# Redesigning a minibinder for a DUF5678 protein

The target was a DUF5678 domain-containing protein from Cyanophyceae.

Target sequence: MSKTPSPEESREMLKWLNRNRSMLLDYYKNQYVAYNADKLIAHSENLQEVLELAEASGEIFALYLVPRSVASIQILPIRFLFN

Starting binder: SRIFELLRELVEAVLNRDPSYKEKARELKRELERRFGPGVVPIDIAVMSPNYIMVNIFKKNNEGDGVAADKDDPRLFEQLREVLKRVLGISDDQ

Computed backbone of the complex, before any changes:
Amino acid sequence: MSKTPSPEESREMLKWLNRNRSMLLDYYKNQYVAYNADKLIAHSENLQEVLELAEASGEIFALYLVPRSVASIQILPIRFLFN
Amino acid sequence: SRIFELLRELVEAVLNRDPSYKEKARELKRELERRFGPGVVPIDIAVMSPNYIMVNIFKKNNEGDGVAADKDDPRLFEQLREVLKRVLGISDDQ
Repeated sequence: MSKTPSPEESREMLKWLNRNRSMLLDYYKNQYVAYNADKLIAHSENLQEVLELAEASGEIFALYLVPRSVASIQILPIRFLFN
Repeated sequence: SRIFELLRELVEAVLNRDPSYKEKARELKRELERRFGPGVVPIDIAVMSPNYIMVNIFKKNNEGDGVAADKDDPRLFEQLREVLKRVLGISDDQ
């Protein structure tokens, strides 16, 4: 689990995601990706693998599940589920 | 605005681990599709920790904006309202 990004860091991460959404749709459909404002950190069809790789990097990251097609709403509540 | 109220309810449900968030997401999706058409306004919500959330609202042209905040941040919902206004042109007082 990475540290919490500042509001500005989060906005830059959102800009990265928006800039790169076409590339993600082209290459990583139906995969989880971990990213930050600078780069794609990890990807896999397996969520736990992405989390492990992204945590190992030590970097701030966010997750995105790349849809097979554009979706209206996506919720990734991965870190709030503490069963 | 109805879209803002539905978004607020969805975000609150997600942050409070309320299982009704799934139904609230469907309600918001229906309202967005009613107003803008299917698939026109993607919204991504990512929960980074129990108390920290990122919401990304964008259009198909890859323009968008978002909010990241603790759930106790008093500016969270005002910032979401401003993002909806900036990205979608939705205003409470228009």

Every structure and outcome here is a computed prediction, with nothing measured at the bench.

## L28F/D65F

L28F/D65F was predicted to be damaging relative to the starting design, the first baseline. Binder L28 had rested against target I73, and binder D65 had formed a salt bridge with target R11. The variant could not be placed reliably, perhaps because of the added bulk or lost charge.

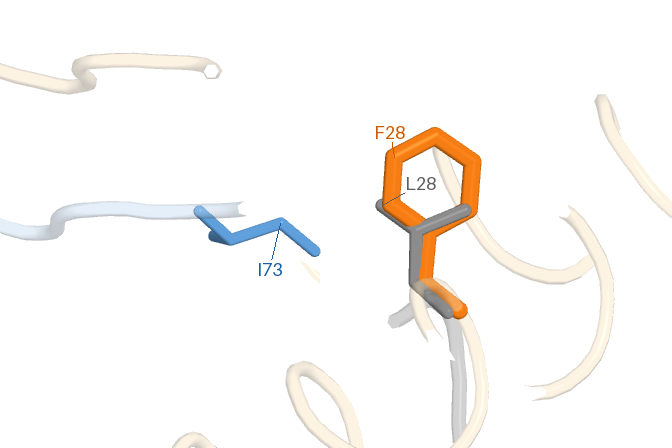
L28F near target I73, overlaid on the baseline pose, with the old side chain gray, the new one orange and the target blue. The close-ups each come from a single predicted structure, whose polar contacts are dashed; the text follows the consensus of the predictions, so the two can differ.

## M54R/N62D

The modelled interface deteriorated with M54R/N62D. Binder M54 had touched target L14, while binder N62 had hydrogen-bonded to target S22. No clear binding mode remained, possibly because charged arginine suited the greasy leucine poorly.

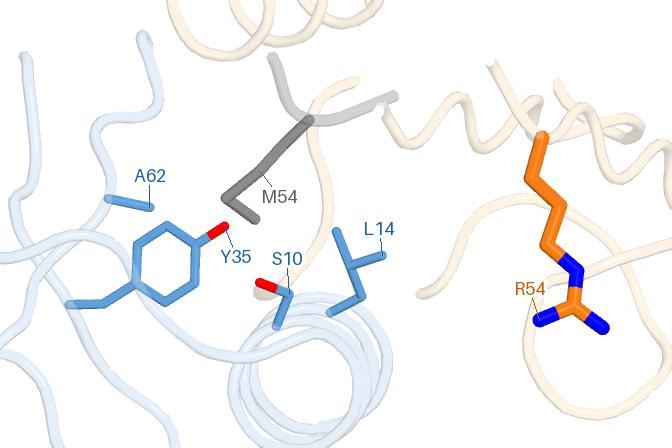
M54R on the baseline pose, among target S10, L14, Y35 and A62.

## N56L/D65Q

N56L/D65Q was computed to be unfavorable. Binder N56 had lain against target L14 and hydrogen-bonded to target N18. Leucine's side chain cannot make that bond, nor can glutamine keep the salt bridge to target R11. Either loss might explain the variant's uncertain placement.

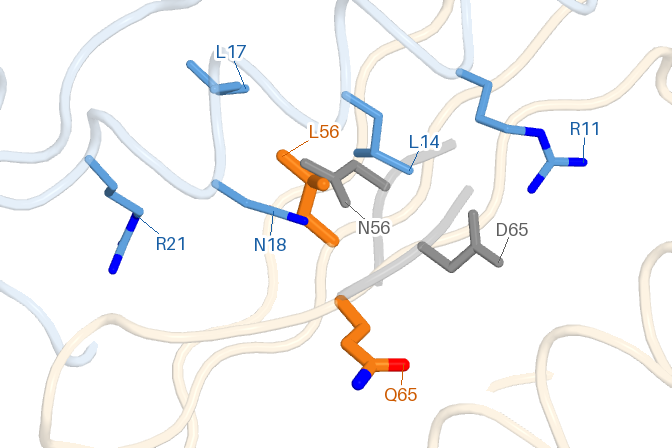
N56L/D65Q with target R11, L14, L17, N18 and R21.

## D65A/V67I

The predicted effect of D65A/V67I was negative. Alanine removed the charge facing target R11, and isoleucine enlarged a side chain that had only grazed target L14. No dependable complex emerged to show which mattered.

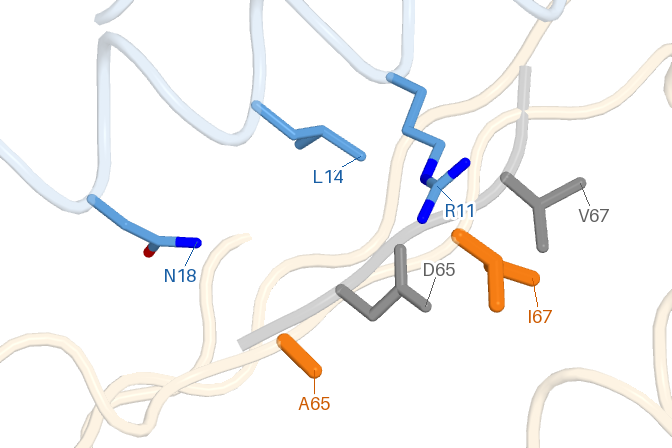
D65A/V67I beside target R11, L14 and N18.

## Y52D/F58I

Y52D/F58I was predicted to be damaging, leaving the starting design as the baseline. Binder Y52 had contacted target T4 and P5 and hydrogen-bonded to target S10, while binder F58 had leaned on target R21. The variant found no convincing fit, perhaps because a short, charged aspartate could not replace the tyrosine's packing.

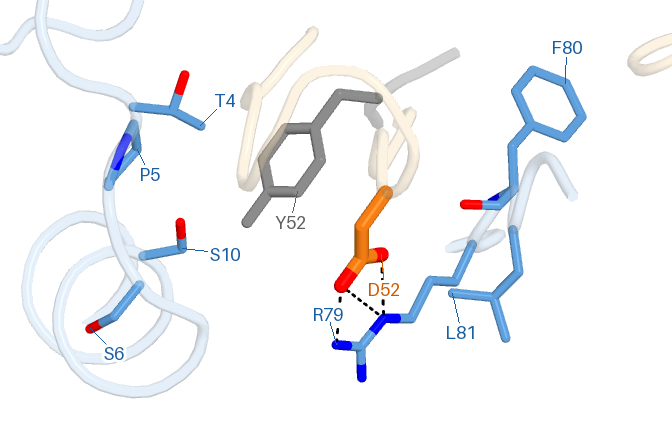
Y52D with target residues including T4, P5 and S10.

## L10V/I45V

L10V/I45V was predicted to be tolerated but offered no clear gain, so the baseline stayed. Both valines still reached target I75. Binder residue 45 kept its backbone hydrogen bond to target Q74 but lost the one to target L76. Elsewhere, binder V41 met target A71 and binder V47 left target P77, shifts that may have balanced out.

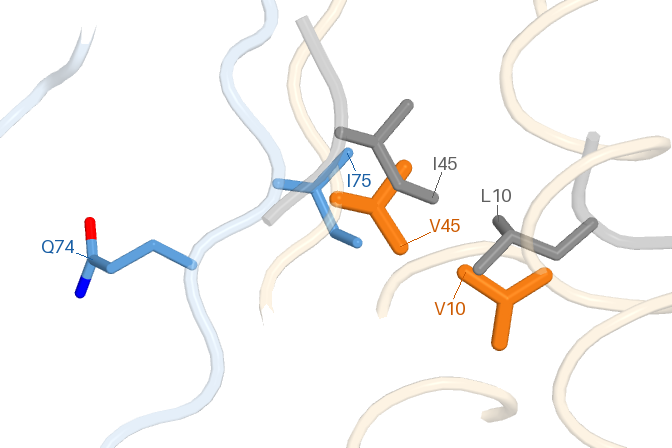
L10V/I45V beside target Q74 and I75.

## Y52L/F58Y

The modelled interface improved with Y52L/F58Y, which became the baseline. Binder L52 gave up target T4 and S10 and settled against target P5 and P7, whose nonpolar rings plausibly suit leucine. Binder Y58 kept the contact with target R21 and added packing and a hydrogen bond to target N18. Binder A68 also reached target R11. Neither replacement can take sole credit.

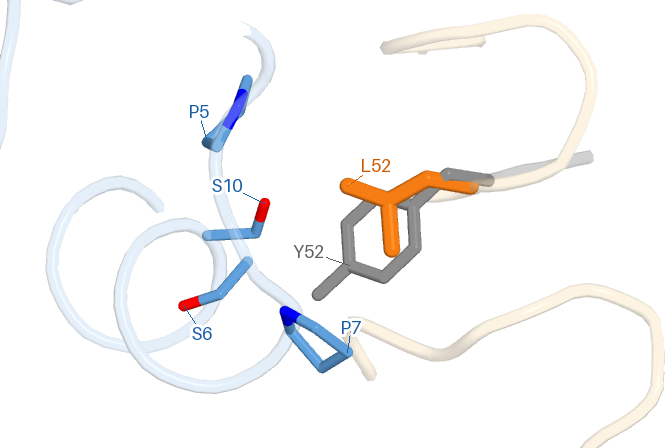
Y52L near target P5, S6, P7 and S10, with the old binder overlaid on the new pose.

## K29A/P42E

K29A/P42E was computed to be favorable and was carried forward. Where binder P42 had simply touched target R21, glutamate formed a salt bridge with it and a hydrogen bond to target Y64. Binder residue 29 traded contact with target S72 for a faint touch on target I73. The new polar pairings may have outweighed the hydrogen bonds lost from binder D44 to target Y64 and from binder Y58 to target N18.

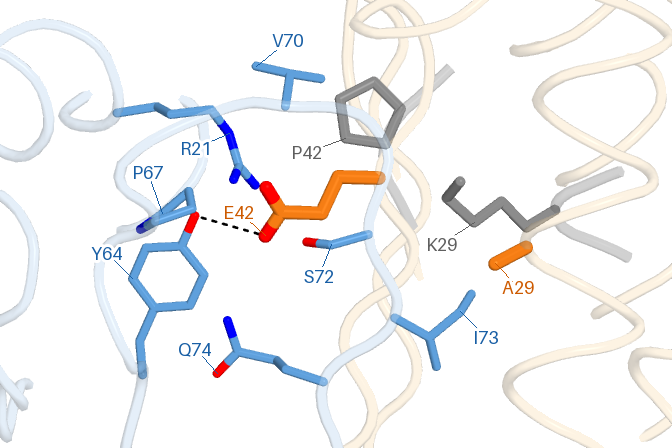
K29A/P42E with target residues including R21, Y64, S72 and I73.

## V40F/M54L

With V40F/M54L, the modelled interface deteriorated sharply. Binder V40 had only brushed target V70, whereas binder M54 had fitted against target S10 and L14. The variant's position was unresolved. Branched leucine may have fitted worse than flexible methionine, or the phenylalanine may have crowded its loop.

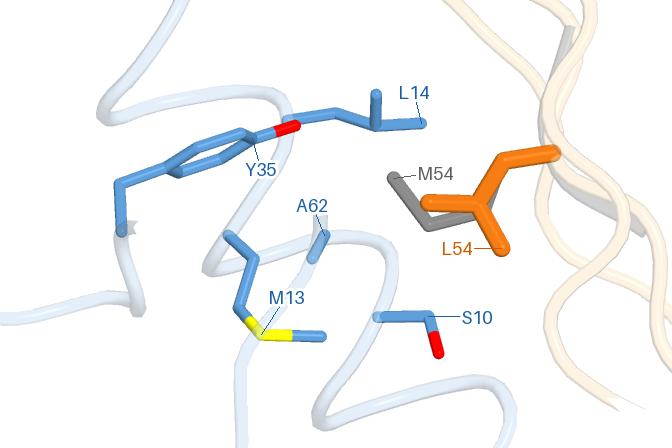
M54L among target S10, M13, L14, Y35 and A62.

## G66S/V67F

G66S/V67F had a strongly negative predicted effect. Both original residues, on the binder's third strand, had made only glancing contact with target L14. Such light contacts do not explain why the variant lacked a reliable placement, though room for larger side chains may have been limited.

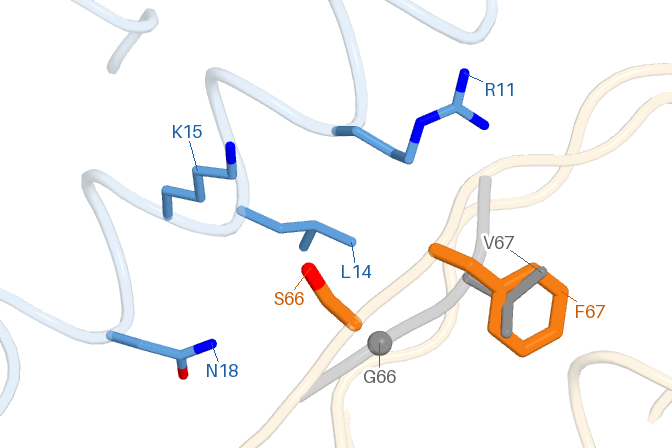
G66S/V67F on the baseline pose, near target R11, L14, K15 and N18.

## D44N/Y58I

D44N/Y58I was predicted to be advantageous and became the baseline. Binder N44 lost the aspartate's salt bridge to target R21, but stayed against target Y64 and reached target Q74. Binder I58 held on to target R21 while releasing target V70. Binder E63 gained contact with target N18, and binder A29 gained one with target I73 as binder I43 lost its own. With binder E42 nearby, a second acid facing the arginine may have been unnecessary.

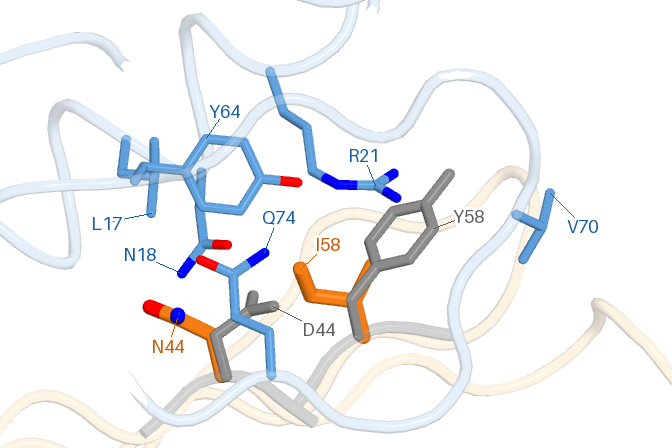
D44N/Y58I with target residues including R21, Y64, V70 and Q74.

## A46L/N61G/D65E

The predicted effect of A46L/N61G/D65E was positive, and all three replacements were kept. Binder A46 had scarcely reached target L76, but leucine nestled against target A62, L63 and L76. Binder residue 61 had no lasting contact before or after. Binder residue 65, no longer paired with target R11 in the baseline, skimmed target N18 in both forms. Filling the hydrophobic patch is the likeliest explanation, although A46L was not tested alone.

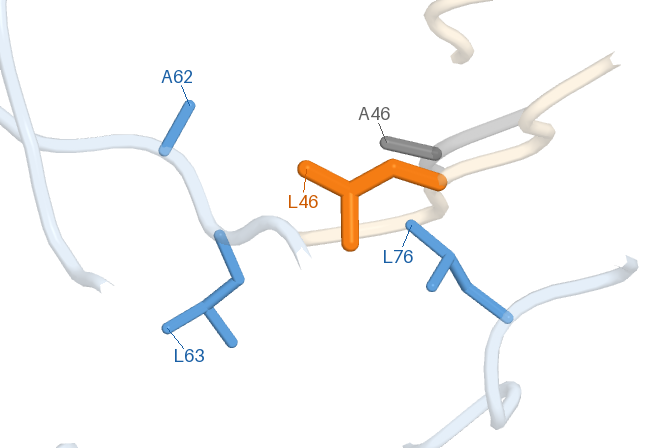
A46L beside target A62, L63 and L76.

## L28N/M54E/E65M

L28N/M54E/E65M was computed to be highly unfavorable. Binder L28 had contacted target I73, and binder M54 had spanned target S10, L14 and A62, while binder E65 hardly touched target N18. Putting polar groups into two largely nonpolar sites may be why no credible complex formed.

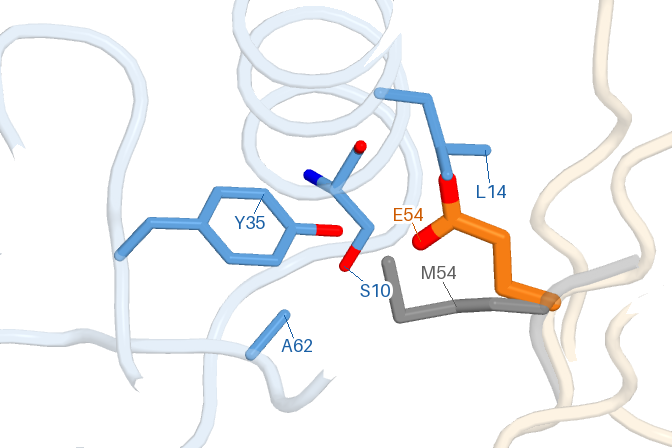
M54E on the baseline pose, among target S10, L14, Y35 and A62.

## R17M/I58A/E65T

R17M/I58A/E65T left the modelled interface about as good as before and was not adopted. Binder residue 17 shifted from target L81 to target F80, binder A58 nearly lost touch with target R21, and binder T65 remained marginal at target N18. Any benefit from methionine meeting an aromatic ring may have been offset, as binder A29 and L32 left target I73 and binder K71 approached the similarly charged target R79.

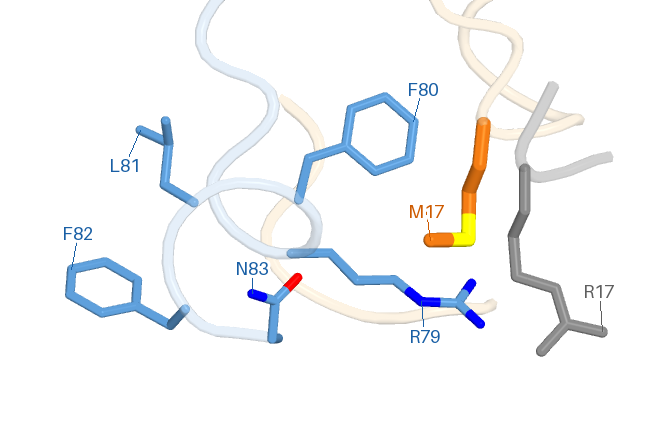
R17M alongside target R79, F80, L81, F82 and N83.

## E63L

The single replacement E63L was predicted to be advantageous and was retained. Binder E63 had lain against target N18 and R19 without forming a salt bridge, while leucine contacted only target N18. The contacts alone do not explain the gain, but shedding an unpaired charge at the interface could have helped.

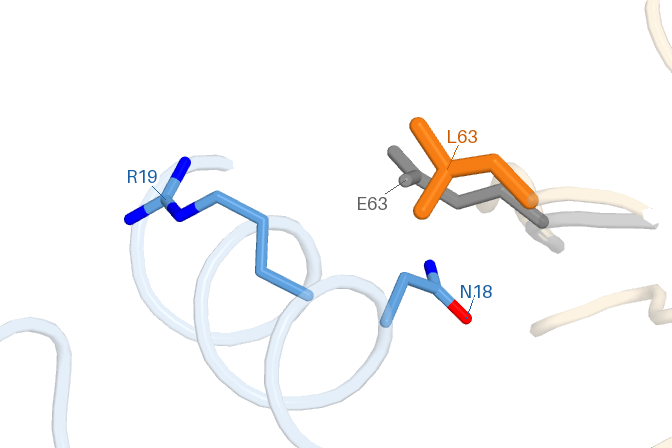
E63L beside target N18 and R19.

## L46Y/L52F/V55K

L46Y/L52F/V55K was predicted to be severely damaging. Binder L46 had covered target A62, L63 and L76, binder L52 had met target P5 and P7, and binder V55 had grazed target L14. The variant had no trustworthy arrangement. The aromatic rings may have fitted poorly, or lysine may have disturbed the binder's second strand.

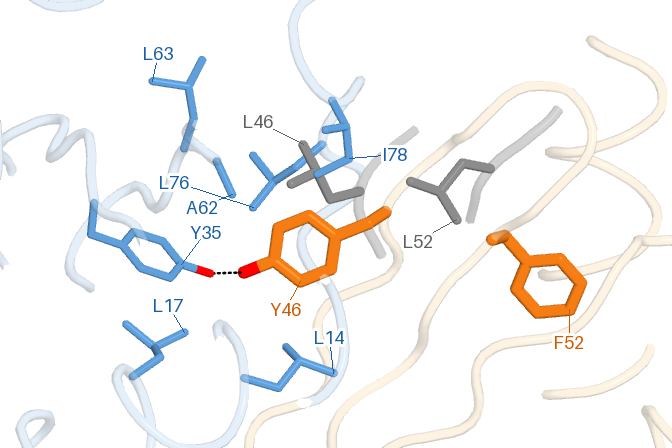
L46Y/L52F with target residues including L14, A62, L63 and L76.

## The resulting design

The best design was the E63L variant, whose confidently modelled interface was greatly improved over the start. Altogether it carried K29A/P42E/D44N/A46L/Y52L/F58I/N61G/E63L/D65E.

Final binder: SRIFELLRELVEAVLNRDPSYKEKARELARELERRFGPGVVEINILVMSPNLIMVNIIKKGNLGEGVAADKDDPRLFEQLREVLKRVLGISDDQ

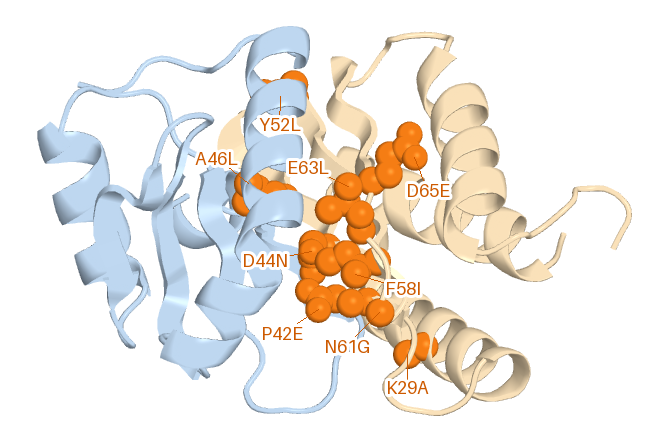
The final complex, with the target pale blue, the binder pale orange and side chains that differ from the start as orange spheres.

## What this target wants from a binder

The predictions favored a strand pairing, with binder I43, I45 and V47 making backbone hydrogen bonds along target S72, Q74, L76 and I78. Hydrophobic packing flanked it: binder L10 and Y21 on target I75, binder L28, A29 and L32 on target I73, and binder L46 on target A62, L63 and L76.

Toward the target's N-terminus, the preferred binder offered L52 to target P5 and P7, and a flexible M54 to target L14. Polar partners were specific, with binder E42 pairing with target R21 and Y64, and binder N56 with target N18. Around them, the predictions favored uncharged residues at binder positions 44, 58 and 63.

They disfavored variants that replaced binder L28, M54 or N56, put an acid at binder position 52, enlarged binder G66 and V67, or swapped binder L46 and L52 for aromatics. Removing the acid at binder position 65 looked risky only while it paired with target R11. Each of these cautions rests on combined replacements, so the blame on any one residue remains an inference.